Student: The target is an AraC effector-binding domain-containing protein from Lactobacillales.

Target sequence: MNIKIIPETKIIYRRRIGAYGMENKNLMEDFKRWLKNNELLNNESIILAIPRDNPQTTNPENCRYDVALIVDSLDTIQQLDIKKGVLKSSKYAIFSVIHTEQAIIQAMQNMLPEIESKGYSFDTQHPMIERYAVKMVENNLCEICIPIL

Starting minibinder: SILTYLVLVLLQMLYKWSNDGDDSDEMNERFERILAKIAELAKKDREHNLTREEILEIFTKIFRS

Predicted starting complex, target first:
Amino acid sequence: MNIKIIPETKIIYRRRIGAYGMENKNLMEDFKRWLKNNELLNNESIILAIPRDNPQTTNPENCRYDVALIVDSLDTIQQLDIKKGVLKSSKYAIFSVIHTEQAIIQAMQNMLPEIESKGYSFDTQHPMIERYAVKMVENNLCEICIPIL
Amino acid sequence: SILTYLVLVLLQMLYKWSNDGDDSDEMNERFERILAKIAELAKKDREHNLTREEILEIFTKIFRS
């Protein structure tokens, strides 16, 4: 577990509103295809999945789910069929997880206890973030960023 | 609970990236069944305010079926 402040981050993104499920898989796959078609992916690229709302406190039909690419500048993005935005700076507990069913199940058991053991608590004012750096995905690794106070 | 939120988030992650080159009908059907059972767990937690131990017990049973 690594504690970091993730600075303000510029993104391009697509959003779906509705219950989290298979349609969010389709959103991410369509987004990755769009990125490839527009030649926006390279070895330095970082893709995010951002479940903006907690379905335990937001009606599932109203939950926002964003799929995003980190960009250096919004001004160089000339495509009109994509949303532009900024992730606010915040403090995160970052977990690197092997992208297997077993590793993800084990992570679910340990992440919140580990955060709490260091004296942190979950920050309800920022979303959880799934982070997929192309270089890490090539090594079967992904990151879970938990907003903390 | 925050644990149920984390479960929903991590399940989306497993499903999206576990089979970048292997998207078989059998695997998709398995994940749809798992997603449906996780939705039931999330509902139970909203309605009954389950403990972490209860949530993790139900969660692990879902992956054994």
């Amino acid at each position: 577990m690594n504690i970091k402040i993730i600075p303000e981050t510029k993104i391009i993104y697509r959003r779906r509103i509705g219950a989290y499920g298979m349609e969010n898989k389709n959103l991410m796959e369509d987004f990755k295809r769009w990125l490839k078609n527009n030649e926006l992916l390279n070895n330095e690229s970082i893709i995010l999945a951002i479940p903006r709302d907690n379905p335990q406190t937001t009606n599932p039909e109203n939950c926002r789910y964003d799929v995003a690419l980190i960009v250096d500048s919004l001004d160089t993005i000339q495509q009109l069929d994509i949303k532009k935005g900024v992730l606010k700076s915040s403090k995160y507990a970052i977990f690197s997880v092997i992208h297997t069913e077993q590793a993800i199940i084990q992570a679910m058991q340990n992440m919140l206890p580990e955060i709490e053991s260091k004296g942190y608590s979950f920050d309800t004012q920022h979303p959880m973030i799934e982070r997929y750096a192309v270089k890490m995905v090539e090594n079967n690794l992904c990151e879970i960023c938990i907003p903390i106070l | 609970s925050i644990l149920t939120y984390l479960v929903l988030v991590l399940l989306q992650m497993l499903y999206k990236w576990s089979n970048d080159g292997d998207d078989s009908d059998e695997m998709n059907e398995r994940f749809e069944r798992i997603l449906a059972k996780i939705a039931e767990l999330a509902k139970k937690d909203r309605e009954h305010n389950l403990t972490r131990e209860e949530i993790l017990e139900i969660f692990t049973k879902i992956f054994r079926s």

All structures and binding outcomes here are predictions, with no measurements behind them.

In the first trial, what comes of changing the binder's Lys16 to Val?

Tutor: Lys16, in helix 1, has no lasting contact with the target. The variant is predicted to bind more tightly and becomes the baseline, the best design so far. Val16 nestles against the target's Lys25, Met28 and Tyr65, suggesting that a compact hydrophobic group suits this spot better than a long, charged one.

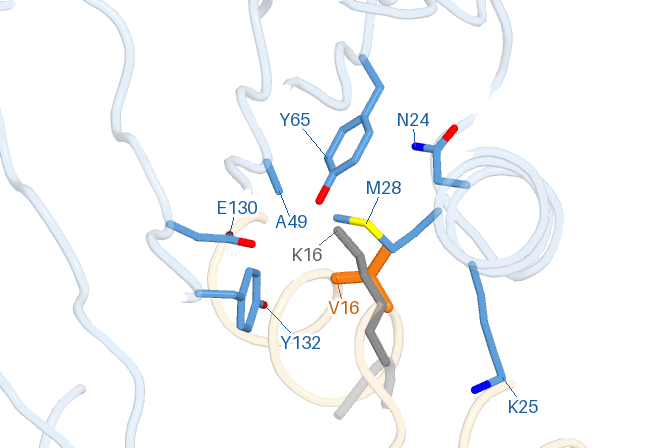
Lys16 to Val, with the old side chain gray, the new one orange, and target residues including Lys25, Met28 and Tyr65 blue. Each close-up shows one of several predicted models, with close polar atoms joined by dashes; a bond that most other predictions lack is treated as absent in the text.

Student: What about Phe63 to Ile, in binder helix 3?

Tutor: Phe63 rests on the target's Glu101 and Ile105. Predicted binding is essentially unchanged, so the baseline stays. Isoleucine reaches the same residues, and the aromatic ring seems dispensable.

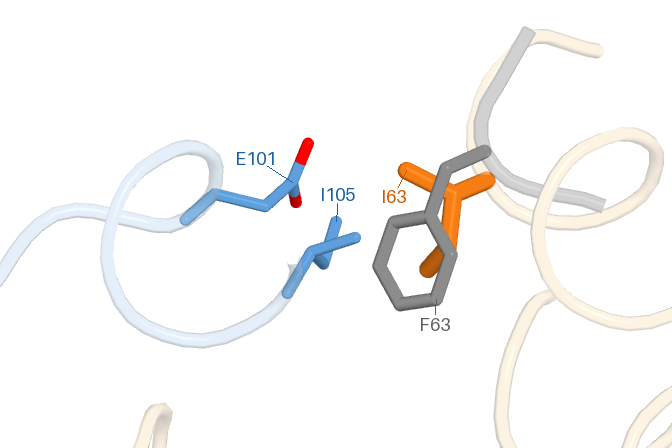
Phe63 to Ile, beside target Glu101 and Ile105.

Student: How do Val16 to Thr and Asp45 to Tyr fare together?

Tutor: Val16 touches target Lys25, Met28 and Tyr65, while Asp45, in binder helix 2, hydrogen-bonds to target Gln56. The predicted effect is negative, and neither edit is kept. Threonine retains valine's neighbors and adds a hydrogen bond to Tyr65, but Tyr45 makes no stable contact. Either the lost Gln56 bond or the added polarity at position 16 could be responsible.

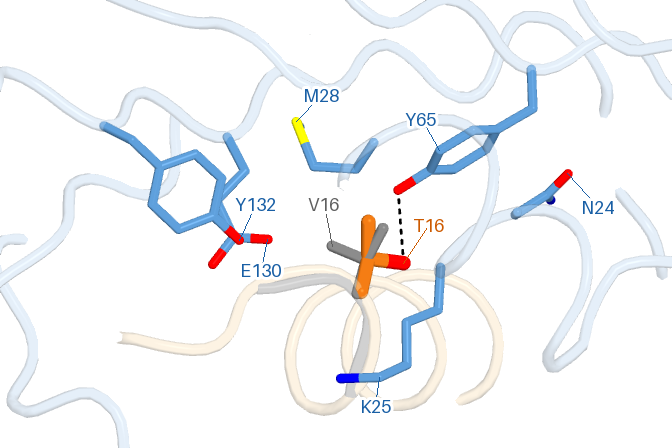
Val16 to Thr, among target Lys25, Met28 and Tyr65.

Student: And Ala39 to Tyr, in binder helix 2?

Tutor: Ala39 does not consistently reach the target. This edit is expected to help, and it joins Val16 in the baseline. The tyrosine lies against target Tyr20 and Pro60 and hydrogen-bonds to the Tyr20 backbone, while binder Leu8 also meets Tyr20. The larger side chain probably spans a gap that alanine leaves open.

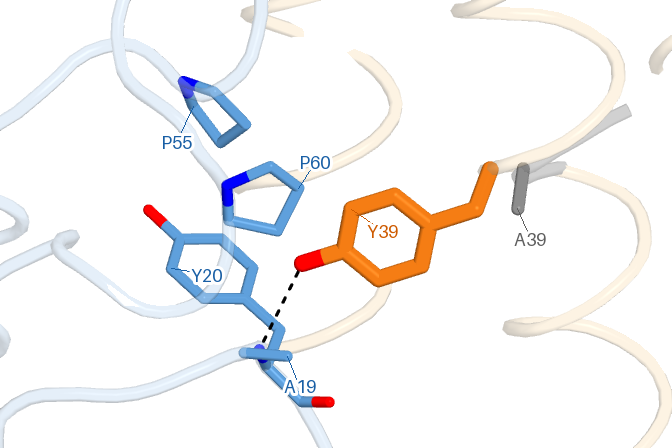
Ala39 to Tyr, near target Tyr20, Pro55 and Pro60.

Student: What does Ala42 to Ile do, a turn further along?

Tutor: Ala42 only grazes target Gln56. The predicted effect is neutral, so alanine stays. Isoleucine sits against target Pro55 and Gln56, but contacts shift elsewhere too, and the added packing brings no evident advantage.

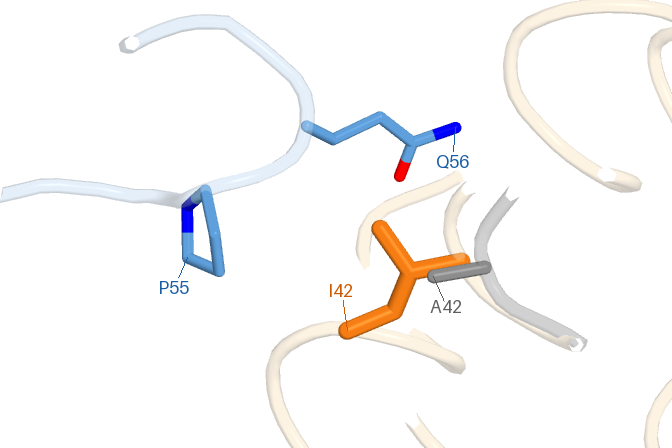
Ala42 to Ile, beside target Pro55 and Gln56.

Student: Suppose the binder takes both Phe31 to Ile and Arg46 to His?

Tutor: Both sit in helix 2, with Phe31 covering target Gly21 and Met22 and Arg46 leaning on target Gln56. This variant is predicted to bind more weakly and is set aside. Ile31 no longer holds contact with the target, and His46 just brushes Gln56. This trial alone cannot say which loss matters.

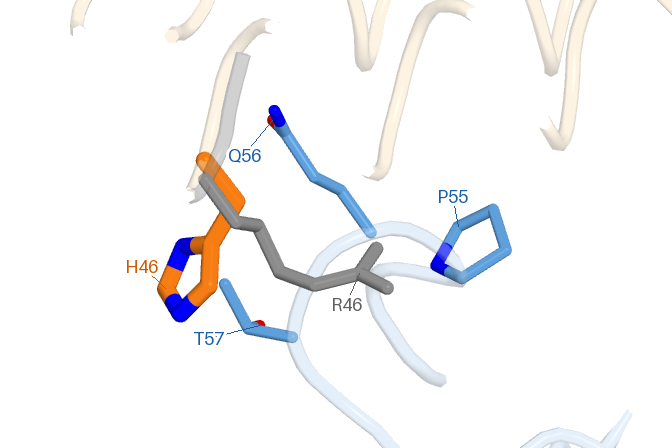
Arg46 to His, with target Pro55, Gln56 and Thr57.

Student: Then what about Arg46 to His alone?

Tutor: Arg46 again starts against target Gln56. Predicted binding is about the same, and the baseline stands. Histidine only skims target Gln56 and Thr57, so close packing here seems optional. That points to Phe31 to Ile as the likely cost in the previous pair.

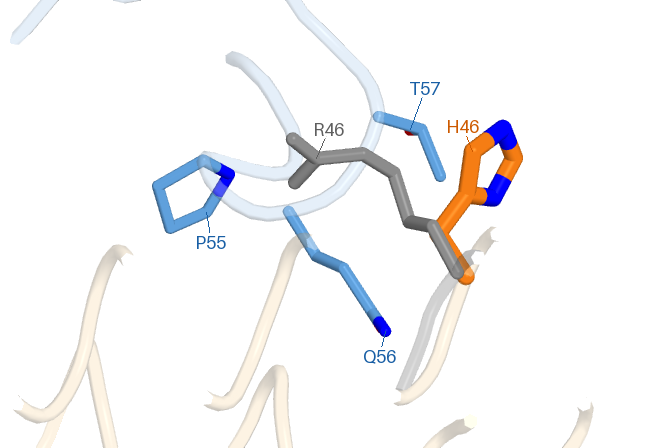
Arg46 to His as a single edit, near target Gln56 and Thr57.

Student: And Asp45 to Tyr by itself?

Tutor: The binder's Asp45 hydrogen-bonds to target Gln56. The edit is expected to hurt, so aspartate stays. Tyrosine finds no lasting partner, which suggests that the short carboxylate is better placed to meet the glutamine amide. This edit could account for the earlier result with Val16 to Thr, leaving threonine's own effect unsettled.

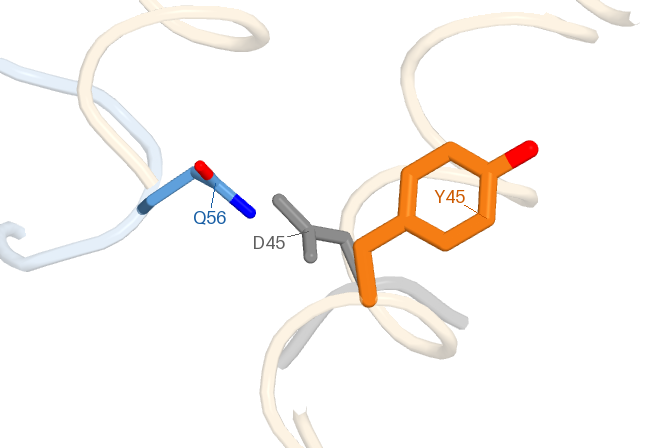
Asp45 to Tyr, beside target Gln56.

Student: What happens with Arg52 to Leu, in binder helix 3?

Tutor: Arg52 lies along target Leu112 and forms a salt bridge with target Glu116. Predicted binding is reduced, and arginine is retained. Leucine keeps neither interaction, presumably because it lacks both the reach and the positive charge.

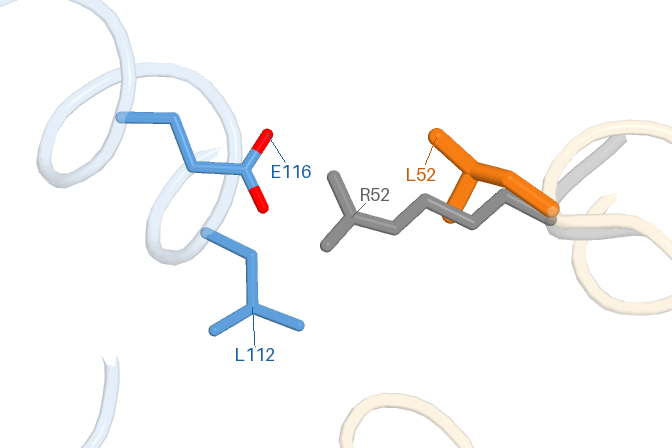
Arg52 to Leu, with target Leu112 and Glu116.

Student: How does the binder respond to Tyr39 to Met?

Tutor: Tyr39 contacts target Tyr20 and Pro60 and bonds to the Tyr20 backbone. There is little change in predicted binding, so tyrosine stays. Methionine gives up those interactions and makes only glancing contact with target Pro55. The hydrogen bond therefore looks nonessential. Size beyond alanine may count, but the contacts do not explain the tie.

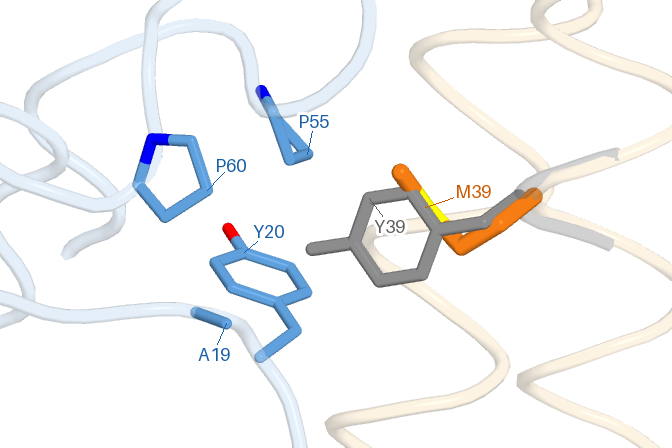
Tyr39 to Met, near target Tyr20, Pro55 and Pro60.

Student: What of Thr4 to Val, in binder helix 1?

Tutor: Thr4 sits against target Gln56. The variant is predicted to bind about as tightly as the baseline and is not adopted. Valine has a similar shape and keeps that contact, so the hydroxyl apparently adds little.

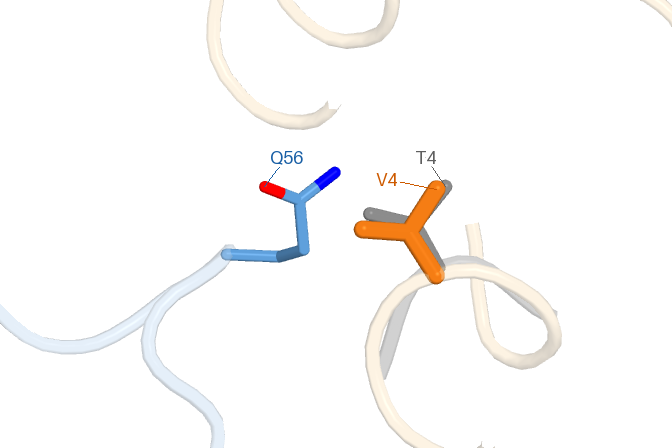
Thr4 to Val, next to target Gln56.

Student: What follows from pairing Leu10 to Phe with Tyr39 to Trp?

Tutor: Leu10, in binder helix 1, meets target Ala107, Met108 and Ile144, while Tyr39 engages target Tyr20 and Pro60. The pair has a negative predicted effect and is dropped. Phe10 contacts target Ile104, Met108, Met111 and Ile144. Trp39 rests on target Pro55 and Pro60 without the Tyr20 bond. Methionine also lacks that bond at no clear cost, so awkward bulk at either position is a likelier explanation.

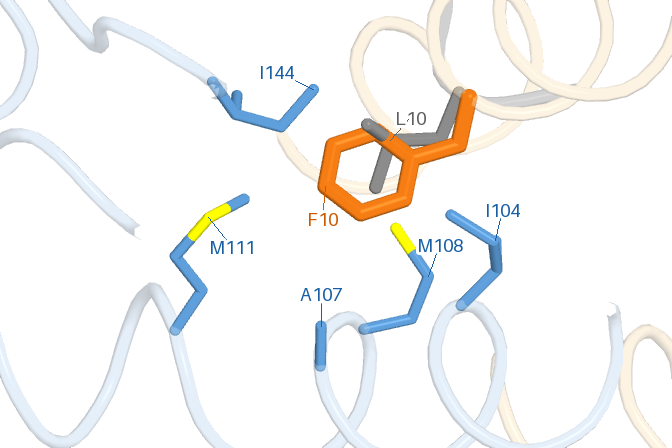
Leu10 to Phe, among target Ile104, Ala107, Met108, Met111 and Ile144.

Student: And the binder's Arg46 to Met?

Tutor: Arg46 lies against target Gln56. Predicted binding holds level, leaving the baseline as it is. Methionine preserves the contact, and together with the histidine result this suggests that arginine's charge is not needed here.

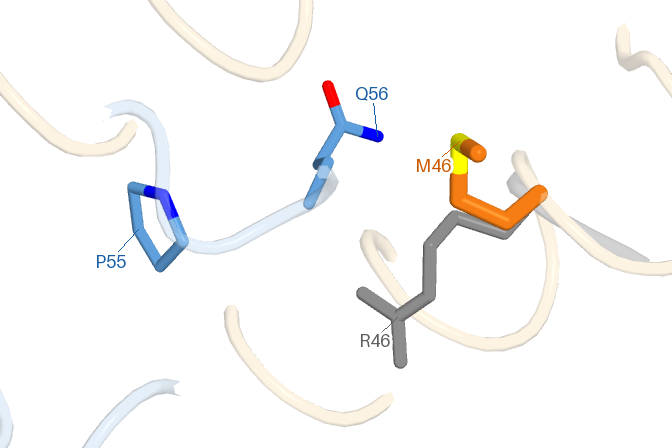
Arg46 to Met, beside target Pro55 and Gln56.

Student: How about Met13 to Lys with Arg30 to Tyr?

Tutor: Met13, in binder helix 1, fits against target Glu130, Cys142 and Ile144, and its backbone bonds to target His99. Arg30, in binder helix 2, forms a salt bridge with target Glu101. The variant is predicted to bind far more weakly, so both edits are discarded.

Lys13 keeps methionine's neighbors and hydrogen-bonds to target His99 and Tyr132, while Tyr30 touches and hydrogen-bonds to Glu101. Burying a charge in a partly hydrophobic pocket may cost more than those bonds repay, though the lost salt bridge could also contribute.

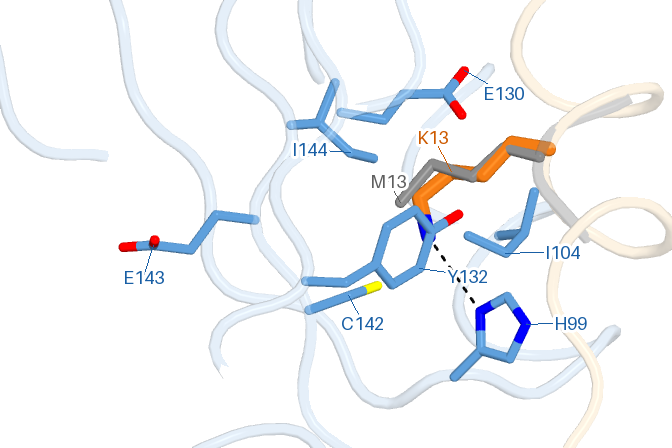
Met13 to Lys, among target His99, Glu130, Tyr132, Cys142 and Ile144.

Student: What does Phe31 to Ser do?

Tutor: The binder's Phe31 lies over target Gly21 and Met22. This edit is expected to hurt and is not kept. Serine still touches Met22 but loses Gly21, probably because it is too small to cover the same surface.

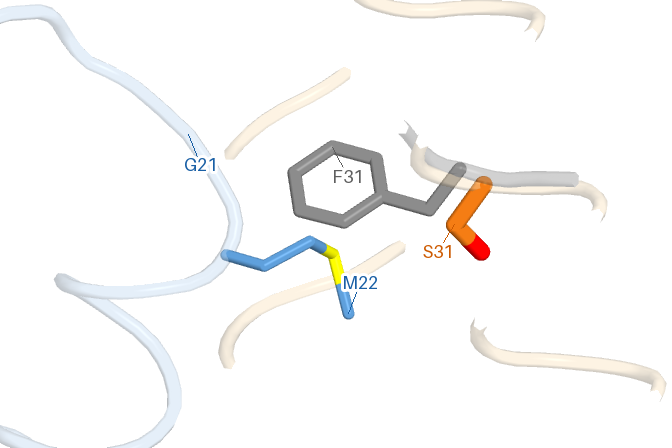
Phe31 to Ser, beside target Gly21 and Met22.

Student: And Ile2 to Tyr with Met13 to Tyr, both in binder helix 1?

Tutor: Ile2 touches target Leu112 and Phe122, and Met13 occupies the pocket by target Glu130, Cys142 and Ile144. Predicted binding is reduced, so the baseline holds. Both tyrosines keep those neighbors, with Tyr2 adding target Met128 and Tyr13 pressing on target His99, Ile104 and Tyr132. These contacts do not explain the decline. Crowding is possible, but neither edit is isolated.

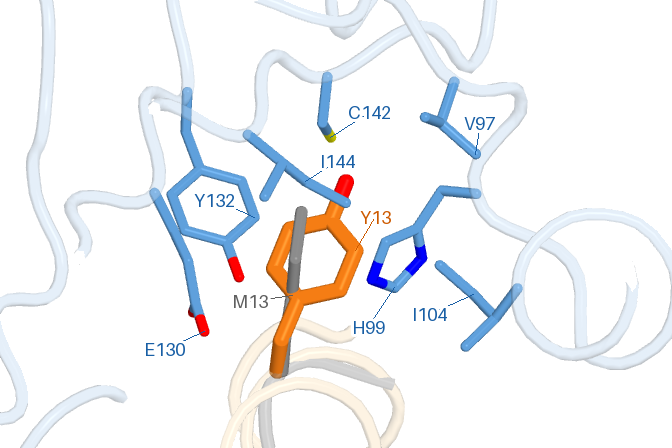
Met13 to Tyr, among target His99, Ile104, Glu130, Tyr132 and Ile144.

Student: What comes of Leu35 to Thr together with Phe59 to Ala?

Tutor: Leu35, in binder helix 2, contacts target Tyr20, and Phe59, in binder helix 3, rests on target Ile105 and Met108. The predicted effect is positive, and both edits enter the baseline. Thr35 only brushes target Tyr20 and Gly21, and Ala59 keeps just Met108.

Elsewhere, binder Tyr5 gains a hydrogen bond to the backbone of target Pro51, and binder Val9 and Leu10 meet target Glu130 and Ile104, respectively, though other contacts disappear. Smaller side chains may let helix 1 settle differently, but neither edit can take the credit alone.

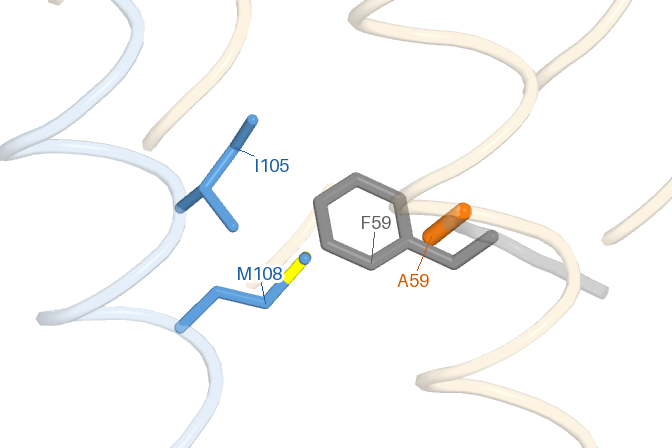
Phe59 to Ala, beside target Ile105 and Met108.

Student: How does Phe31 to Leu fare on that baseline?

Tutor: Phe31 still covers target Gly21 and Met22. The variant is predicted to bind more weakly, so phenylalanine stays. Leucine makes no lasting contact, and binder Asp45 and Arg46 lose their hydrogen bonds to target Gln56. Taken with isoleucine and serine, this suggests that the flat ring matters, perhaps because it can lie on the backbone that glycine leaves exposed.

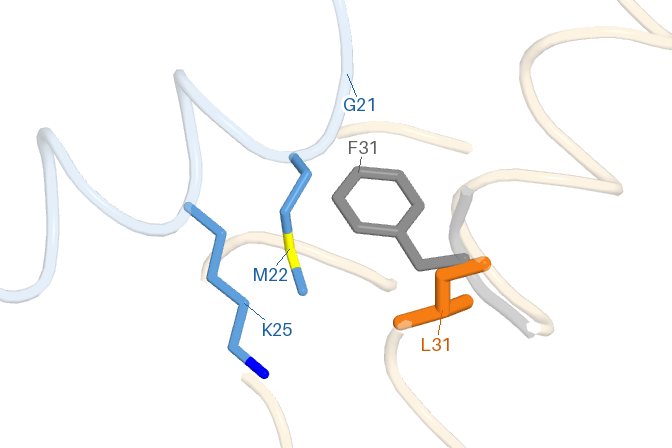
Phe31 to Leu, near target Gly21, Met22 and Lys25.

Student: Which design comes out best overall?

Tutor: The one carrying Lys16 to Val, Leu35 to Thr, Ala39 to Tyr and Phe59 to Ala. It is predicted to bind far more tightly than the start, and its interface is modelled with confidence.

Final sequence: SILTYLVLVLLQMLYVWSNDGDDSDEMNERFERITAKIYELAKKDREHNLTREEILEIATKIFRS

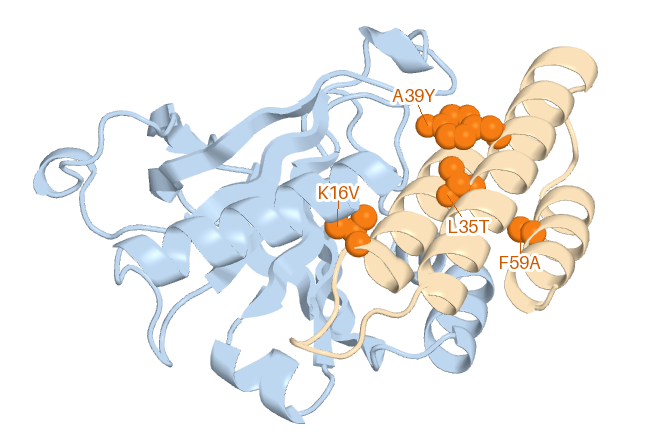
The final complex, with the target pale blue, the binder pale orange, and side chains that differ from the start as orange spheres.

Student: So what does this target want from a binder?

Tutor: The predictions favor a largely hydrophobic face on helix 1. Binder Ile2, Leu6 and Leu10 line the target surface around Met108, Leu112 and Phe122, Met13 fills the pocket by target Cys142, and a compact nonpolar residue at binder position 16 suits the patch around target Met28.

On binder helix 2, they favor an aromatic ring at 31 over target Gly21 and Met22, and something larger than alanine at 39, where tyrosine and methionine do about equally well. The polar pairings they support are binder Asp45 with target Gln56 and, from helix 3, binder Arg52 with target Glu116. Smaller residues at binder positions 35 and 59 are favored as a pair, while 4, 42, 46 and 63 tolerate the replacements tried.

The predictions argue against trading away the binder's Phe31, Asp45 or Arg52. They also disfavor added aromatic bulk at 2 with 13 or at 10 with 39, and above all lysine at 13 combined with tyrosine at 30, although those warnings rest on paired edits. Touching more of the target does not by itself improve predicted binding.